The surface of HypA covered by the binder centres on a stretch of β-strand near the C-terminus, flanked by neighbouring strand residues on one side and by the end of a helix and its adjoining loop on the other. It mixes nonpolar side chains with charges of both signs. The target is the hydrogenase maturation factor HypA of Polaromonas naphthalenivorans, and the binder is a 126-residue nanobody. All structures and binding effects described here, however plausible, are computed predictions and have not been measured.

The target sequence is: MHEASLAGGILKLVEDAARREAFQRVTVLRLEVGQLAGVELRALKFALEAIAPGTALDGARLEFEEPAGQAWCMACSQTVPLAARGMACTGCGSYQLQPTGGTELRVMDMLVADE

The starting nanobody is: QVQLVESGGGLVQPGGSLRLSCAASGFRPGRFSRYTMGWFRQAPGQGLEAVAAITSIDGSTYYADSVKGRFTISRDNSKNTLYLQMNSLRAEDTAVYYCAAGRVIGSHRPEYFQYWGQGTLVTVSS

Co-folded model of the target and the binder:
Amino acid sequence: MHEASLAGGILKLVEDAARREAFQRVTVLRLEVGQLAGVELRALKFALEAIAPGTALDGARLEFEEPAGQAWCMACSQTVPLAARGMACTGCGSYQLQPTGGTELRVMDMLVADE
Amino acid sequence: QVQLVESGGGLVQPGGSLRLSCAASGFRPGRFSRYTMGWFRQAPGQGLEAVAAITSIDGSTYYADSVKGRFTISRDNSKNTLYLQMNSLRAEDTAVYYCAAGRVIGSHRPEYFQYWGQGTLVTVSS
């Protein structure tokens, strides 16, 4: 559900760009999806592939960058790695964490074709 | 079909000059100007090296350090043609030179080129 809605939003962004920049299709779509973005990458990939036929994304290769999660621990005042939301600080066990990296969810770029 | 055809290569002495041309065809009318164009080269036994590029948006140019001040990239969008003026040529400039075209929307990444020419040989020899 969540990933299906995200896929629809990404397609809308791509189709709007195709109209604005006057291209016909995307050859490669490169997405940045951080570890802490709350997105199941396989589900997003599946959803994008399912809606692509007949659109500007038809036949596009999907490439994903997956920035590592990091968070500031407010309890021990240090930046720690964080593999997933809801996990504890690796240094002290606190749950008082503020994500500082790995929350990205965006279209980085796309290689497009005029025909 | 989009096609890129290079010309102007040949044999030249060190210190000489050459002008390479790249004729583009198969683009829809008016679309050539929307592509970033670039020159690449490959010396025998070496990988591809980016030589120069000229963007579609503002015509900004980029040059490899090894050619700055000696090579000039330019384009004529009315003729669908890309040029590389090569001055003060050196033996290390010997390579097959390739014209390339690509269009990337979004963030800054290494230029990725979708269309490639067959190459033209430049030999710089005493």
């Amino acid at each position: 559900m969540h990933e299906a809605s995200l896929a629809g939003g990404i397609l809308k962004l791509v189709e709007d760009a195709a109209r604005r920049e006057a291209f016909q299709r995307v050859t490669v779509l490169r997405l940045e999806v951080g570890q802490l973005a709350g997105v199941e990458l396989r589900a997003l990939k599946f959803a994008l592939e399912a809606i692509a036929p007949g659109t500007a994304l038809d036949g596009a290769r999907l490439e994903f960058e997956e920035p590592a999660g990091q968070a500031w621990c407010m309890a021990c005042s240090q930046t720690v790695p964080l593999a997933a939301r809801g996990m504890a600080c690796t240094g002290c066990g606190s749950y008082q964490l503020q994500p500082t990296g790995g929350t990205e969810l965006r279209v980085m770029d796309m290689l497009v074709a005029d025909e | 079909q989009v096609q890129l055809v290079e010309s102007g290569g040949g044999l030249v002495q060190p210190g000489g000059s050459l002008r390479l041309s790249c004729a583009a065809s198969g683009f829809r009318p008016g679309r050539f100007s929307r592509y970033t164009m670039g020159w690449f080269r490959q010396a025998p036994g070496q990988g591809l090296e980016a030589v120069a590029a000229i963007t579609s948006i503002d015509g900004s140019t980029y040059y490899a350090d090894s050619v700055k001040g000696r090579f000039t990239i330019s384009r004529d969008n009315s003729k669908n043609t890309l040029y590389l003026q090569m001055n003060s040529l050196r033996a290390e400039d010997t390579a097959v030179y390739y014209c390339a075209a690509g269009r990337v929307i979004g963030s800054h990444r290494p230029e990725y080129f979708q269309y490639w020419g067959q190459g033209t040989l430049v030999t710089v020899s005493s």

Residues are numbered sequentially along each chain, not by an antibody scheme. Each step mutates the best design so far, called the parent, and is judged against it.

The first step is R31N+R103Y, and modelling suggests that the binder probably loses affinity. The mutations remove positive charge from CDR1 and CDR3, but neither the starting design nor the variant can be placed reliably on HypA, so no particular contact accounts for the result. The starting design remains the parent.

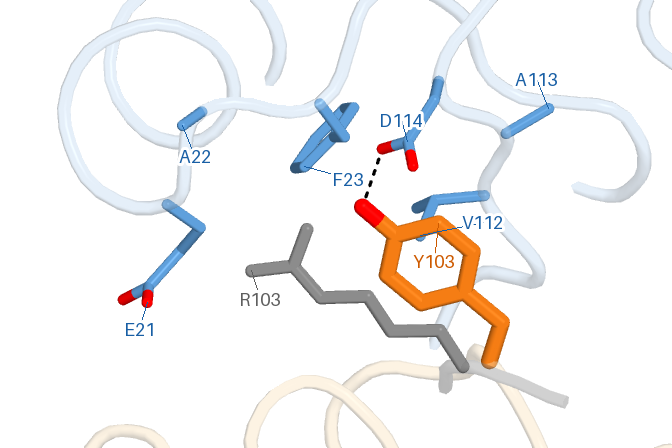
Binder mutation R103Y near target E21, A22, V112 and D114, with the old side chain in gray, the new one in orange and target residues in blue. In every panel, a dashed line is a polar contact in that particular model; the discussion ignores those that don't recur across predictions.

As a result of R34W+I105H+R109K, predicted affinity is probably lost in the second step. A bulky indole replaces a charge in CDR1, while CDR3 takes a more polar residue at 105 and a different cation at 109. The binding mode is still uncertain, the effects cannot be separated, and the variant is dropped.

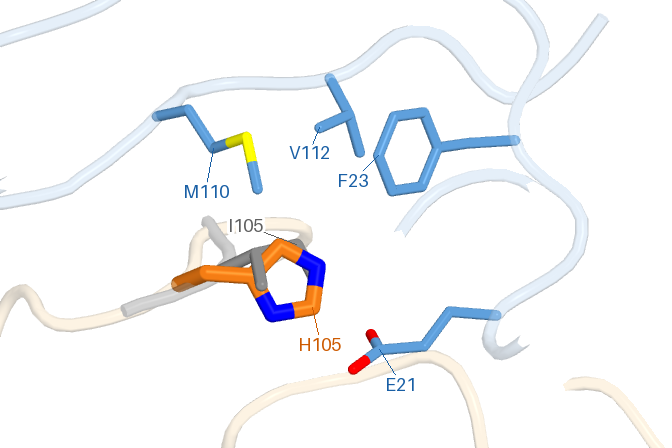
Binder mutation I105H with target E21, F23, M110 and V112.

Should the binder carry F27E+I105Y, its affinity is expected to hold roughly steady. An aromatic residue becomes acidic in CDR1 and an aliphatic one becomes aromatic in CDR3. Without a dependable structure it is unclear whether these mutations are each harmless or offset one another, and neither is kept.

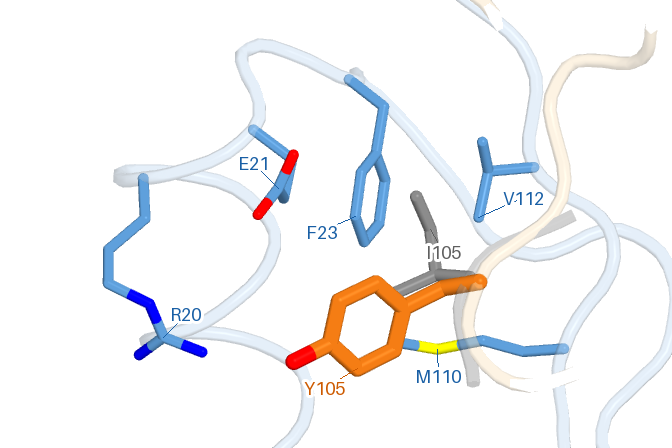
Binder mutation I105Y with target R20, E21, F23, M110 and V112.

With R103I+I105K, predicted binding probably deteriorates relative to the parent. This step effectively moves a positive charge two places along CDR3, leaving the net charge as it was. The result hints that the order of charged and nonpolar residues matters, although no trustworthy contacts support that inference. The parent is retained.

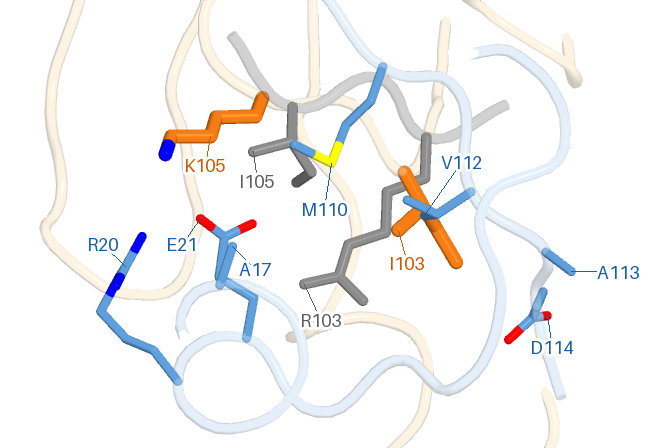
Binder mutations R103I+I105K with target R20, E21, M110, V112 and D114.

The variant Y35H+R103N probably has lower computed affinity than the parent and is also set aside. Its placement on HypA is unresolved. Every replacement of binder R103 so far has accompanied a probable loss, which suggests a role for that arginine, but each has come with a second mutation.

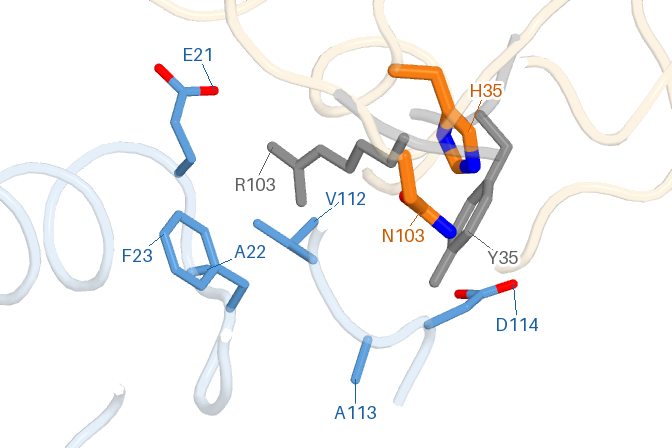
Binder mutations Y35H+R103N with target E21, A22, F23, V112 and D114.

Upon S107R, modelling suggests that the binder retains about the same affinity. A small hydroxyl side chain in CDR3 gives way to a long cationic one, yet the complex remains ill defined and the added charge brings no evident benefit. Serine stays at this position.

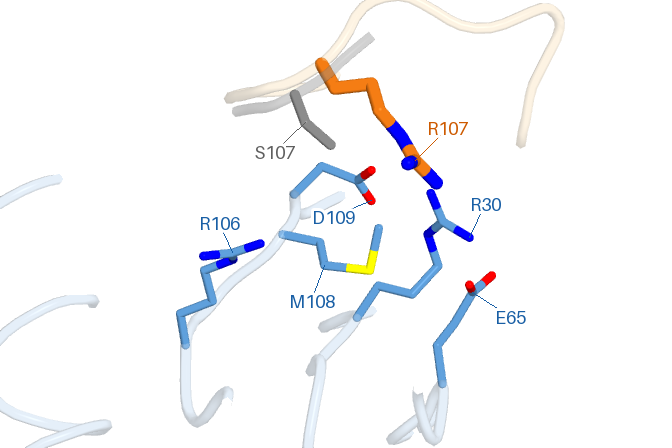
Binder mutation S107R with target R30, E65, M108 and D109.

As a result of R28Y+I105M, predicted affinity is neither clearly gained nor lost. CDR1 trades a charge for an aromatic ring, and binder position 105 stays hydrophobic while becoming more flexible. There is no settled geometry from which to interpret either mutation, and the starting design continues as parent.

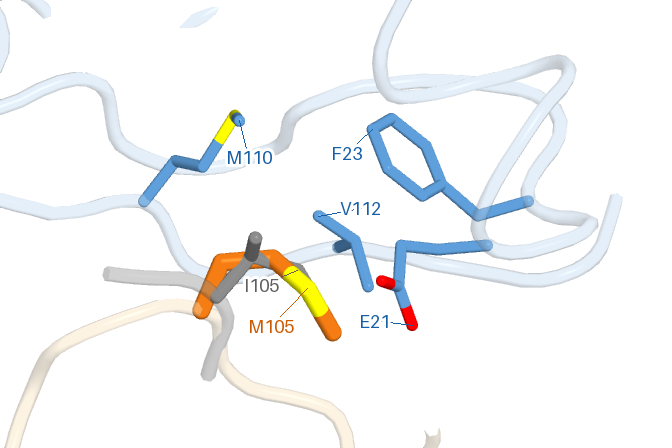
Binder mutation I105M with target E21, F23, M110 and V112.

Should the binder carry R34L+R109K, its affinity is predicted to rise, and this variant becomes the parent. The nanobody now takes up a credible position on HypA, but the new residues do little to explain why. In CDR1, L34 makes no persistent contact, and in CDR3, K109 lies near target R30, a like charge that ought to repel it. The benefit may be indirect, perhaps through loop conformation. R109K also featured in the probable loss of the second step, so its effect is either minor or dependent on its partners.

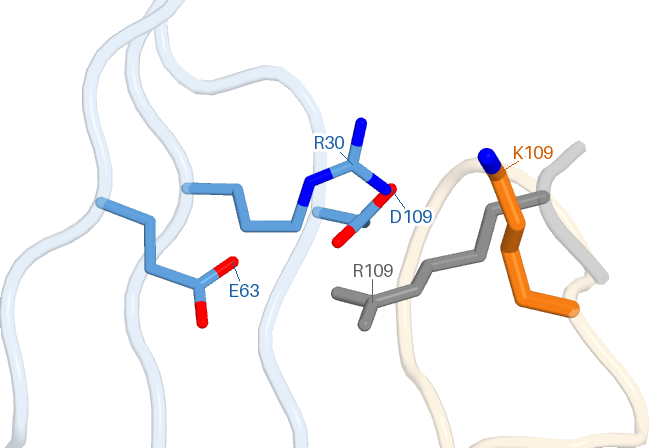
Binder mutation R109K with target R30, E63 and D109.

With Y112D alone, predicted binding improves on the parent, and the mutation is carried forward. The CDR3 tyrosine hydrogen-bonds to target R30 and rests against both R30 and L111. The aspartate keeps the contact with L111 and forms a salt bridge with R30. A carboxylate is a natural partner for this arginine, particularly with the positive charge of binder K109 close by.

The nanobody also shifts on the target. Binder V104 comes against target L111 and binder I57 against target E21, while binder D58 approaches the like charge of E21 and binder R103 loses a hydrogen bond to the E21 backbone. The gain belongs to Y112D, but it may reflect this rearrangement as well as the salt bridge.

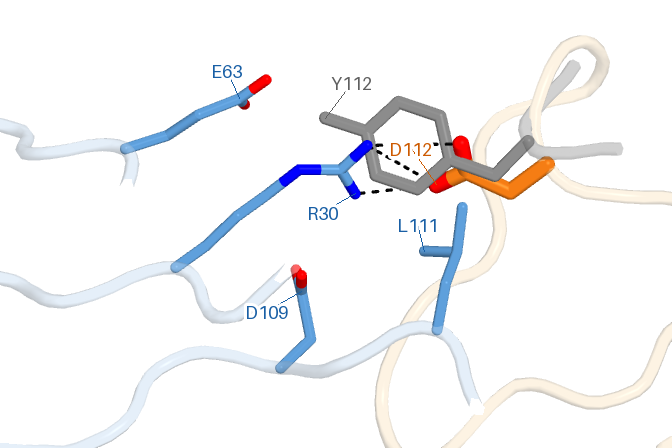
Binder mutation Y112D with target R30, E63, D109 and L111.

The variant R31Y+I57R+D112E has far lower computed affinity than the parent and is rejected. In the parent, binder R31 forms a salt bridge with target D114, binder I57 in CDR2 leans on target E21, and binder D112 pairs with target R30. The variant no longer has a well-defined binding mode. Tyrosine cannot replace the ionic interaction of R31, and glutamate, though still acidic, may be too long to reproduce the geometry of D112. No single mutation can be held responsible.

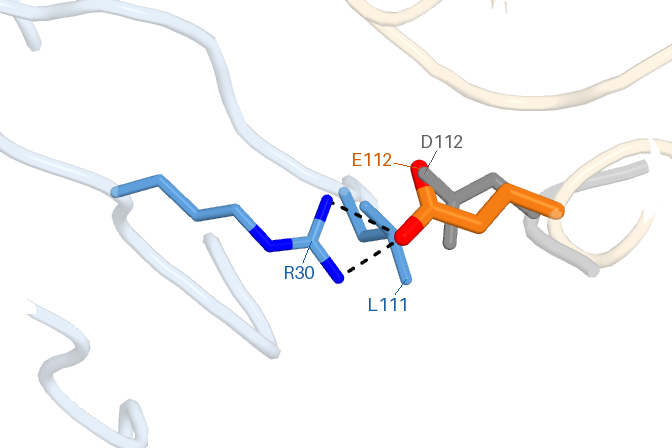
Binder mutation D112E with target R30 and L111.

Upon R103I+V104S+S107K, modelling suggests a large loss of affinity, and the parent stands. These positions form part of the CDR3 segment that runs along the target strand. Binder R103 makes a main-chain hydrogen bond with target V112, lies against that residue, hydrogen-bonds to the backbone of target A22 and forms a salt bridge with target D114. Binder V104 and S107 touch target L111 and D109, respectively. After mutation, the complex cannot be modelled with confidence. Isoleucine offers none of the polar side-chain interactions of arginine, which is a plausible cause, although the other mutations may contribute.

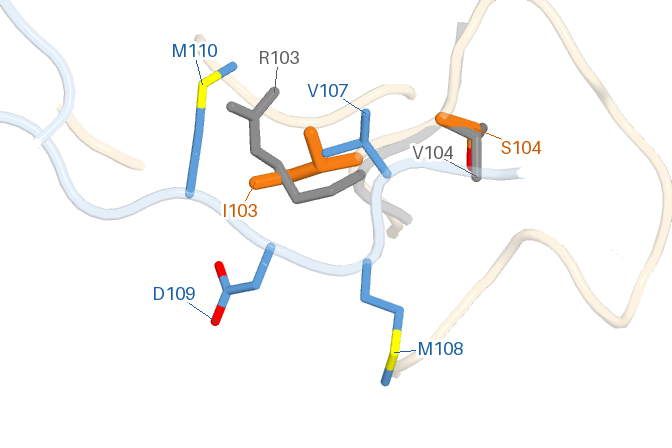
Binder mutations R103I+V104S, with the old binder laid onto the new pose, beside target V107, M108, D109 and M110.

As a result of I105V+H108R+K109R, predicted affinity is gained, and all three mutations pass into the parent. Like the isoleucine before it, binder V105 contacts target E21 and M110 and shares a main-chain hydrogen bond with M110, but it also meets target F23. The smaller side chain may settle more neatly between helix and strand. Arginine, restored at binder position 109, remains near the like charge of target R30, yet now lies against it and forms a salt bridge with target E65, which may offset the repulsion. Binder position 108 has no lasting contact as either histidine or arginine. The contacts point to positions 105 and 109 without isolating either.

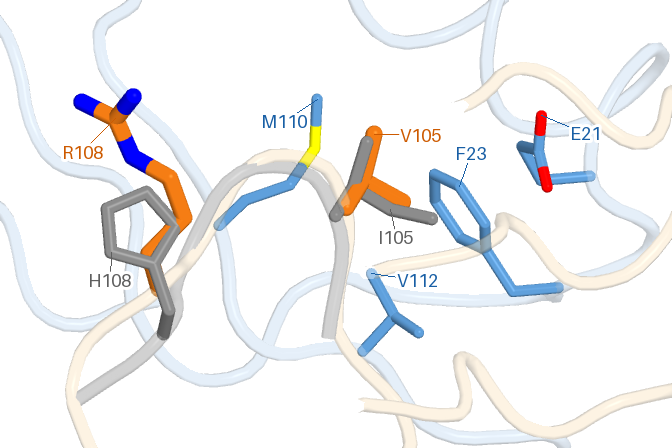
Binder mutations I105V+H108R with target E21, F23, M110 and V112.

Should the binder carry T36S+S56G+I57S, its affinity is expected to stay about level. In CDR2, glycine removes the hydrogen bond from S56 to target E21. The neighbouring serine gives up the packing of I57 against target R20, E21 and A22, but supplies its own hydrogen bond to E21, a possible compensation. Binder position 36 has no regular partner on the target before or after. The parent is unchanged.

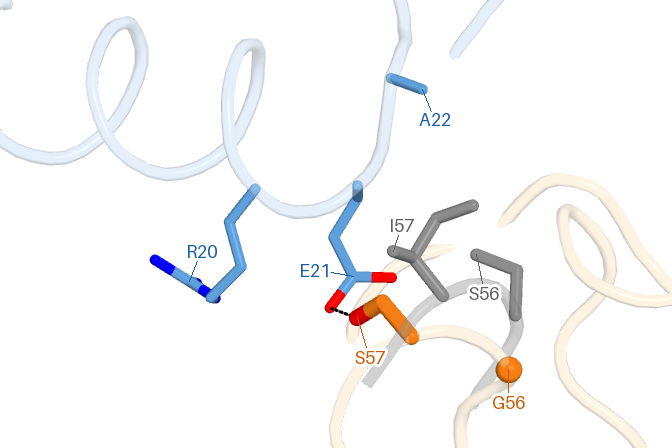
Binder mutations S56G+I57S with target R20, E21 and A22.

With L34R+I57R+V104A, predicted binding persists essentially unchanged, and the variant is not adopted. Binder L34 only grazes target A22 and D114, whereas R34 forms a salt bridge with D114. Binder R57 stays against target R20 and E21, loses A22 and, like binder D58, gains a backbone hydrogen bond to E21. Binder A104 still reaches target L111, but binder S107 parts from target D109. New polar contacts may balance reduced packing. The step also shows that leucine at 34 is dispensable in this setting, and that I57R does not necessarily disrupt the complex.

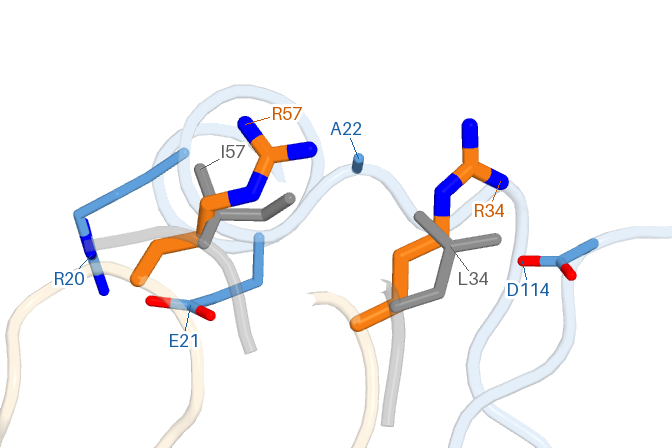
Binder mutations L34R+I57R with target R20, E21, A22 and D114.

The variant S60N+V104S has lower computed affinity than the parent and is discarded. Binder position 60, in CDR2, makes no sustained contact in either form, which directs attention to position 104. Serine still touches target L111, but it presents a hydroxyl to a hydrocarbon side chain that cannot hydrogen-bond with it. The contact therefore survives, while its chemical match is probably poorer.

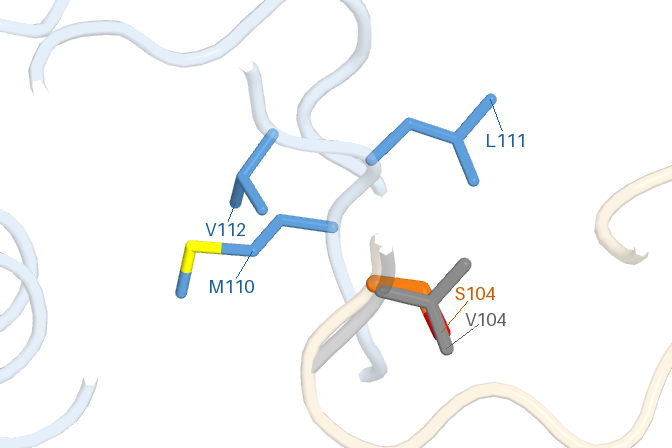
Binder mutation V104S with target M110, L111 and V112.

Upon I57Y+V104F, modelling suggests that the binder loses affinity, so neither mutation is kept. Binder Y57 touches target E21 but not R20 or A22, and binder F104 remains against target L111. Next to it, binder V105 loses contact with target E21 and F23. Binder R103 regains its hydrogen bond to the E21 backbone and binder D58 moves away from that glutamate, apparently without making up the difference. One or both rings may be too bulky for the fit of the parent.

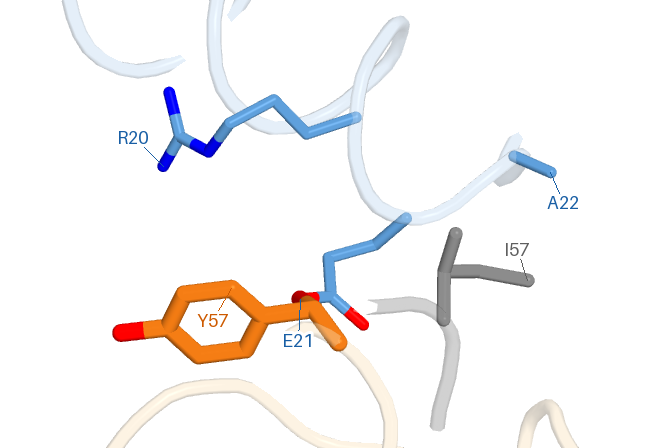
Binder mutation I57Y with target R20, E21 and A22.

As a result of V105M alone, predicted affinity is lost, and valine is retained. Methionine preserves the main-chain hydrogen bond with target M110 and the packing against target E21 and M110, but misses F23. Elsewhere, binder R103 gains the hydrogen bond to the E21 backbone, and binder D58 and D112 move away from the like charges of target E21 and D109. A loss despite these seemingly helpful changes suggests that the compact fit of valine against F23 matters. The earlier neutral result for I105M came alongside R28Y, against isoleucine, and in a design with no defined binding mode.

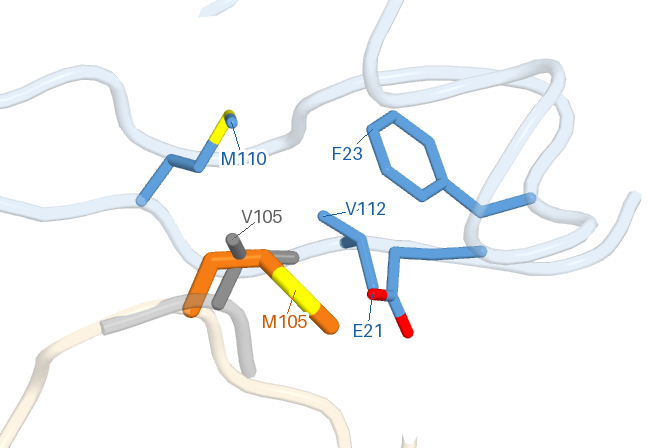
Binder mutation V105M with target E21, F23, M110 and V112.

Should the binder carry T36S+V104S, its affinity is predicted to fall, and the parent is kept. Binder S36 has no stable contact, while S104 still meets target L111. Binder R103 loses its hydrogen bond to the backbone of target A22, binder V105 and D58 withdraw from target E21, and binder R108 approaches the like charge of target R106. Because T36S appeared in a neutral step and V104S has accompanied a loss every time, the serine at 104 is the likelier cause.

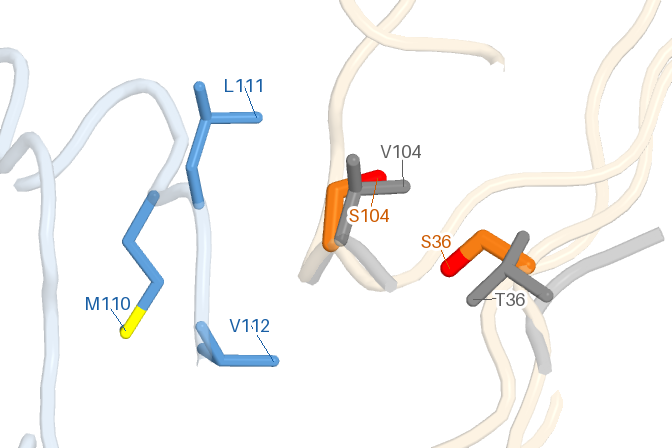
Binder mutations T36S+V104S with target M110, L111 and V112.

The best design overall is the parent established in the twelfth step, which differs from the start by R34L+I105V+H108R+Y112D. It is predicted to bind far better than the starting nanobody, and its interface is modelled with moderate confidence.

Its sequence is: QVQLVESGGGLVQPGGSLRLSCAASGFRPGRFSLYTMGWFRQAPGQGLEAVAAITSIDGSTYYADSVKGRFTISRDNSKNTLYLQMNSLRAEDTAVYYCAAGRVVGSRRPEDFQYWGQGTLVTVSS

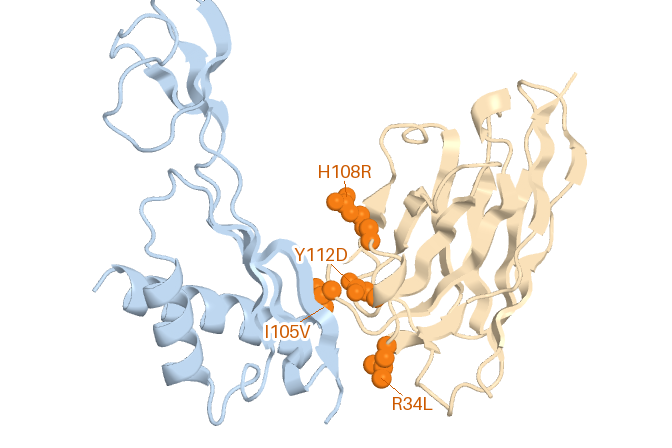
The whole final complex, with HypA in pale blue, the nanobody in pale orange and the side chains that differ from the start as orange spheres.

Taken together, the predictions favour a binder whose CDR3 runs along the HypA strand, with main-chain hydrogen bonds from binder positions 103 and 105 to target V112 and M110. They favour arginine at 103, reaching target A22 and D114, a small nonpolar residue at 104 against target L111, and valine at 105 against target E21, F23 and M110. Complementary charges surround this core. Binder D112, the only improvement isolated by a single mutation, pairs with target R30, binder R109 with target E65, and binder R31 with target D114. CDR2 appears more permissive where it meets the end of the helix, accepting either packing or hydrogen bonding to target E21.

The predictions disfavour methionine in place of valine at 105. On the weaker evidence of combined mutations, they also argue against serine or a large aromatic residue at 104, against replacing R103, and against altering R31 and D112 together.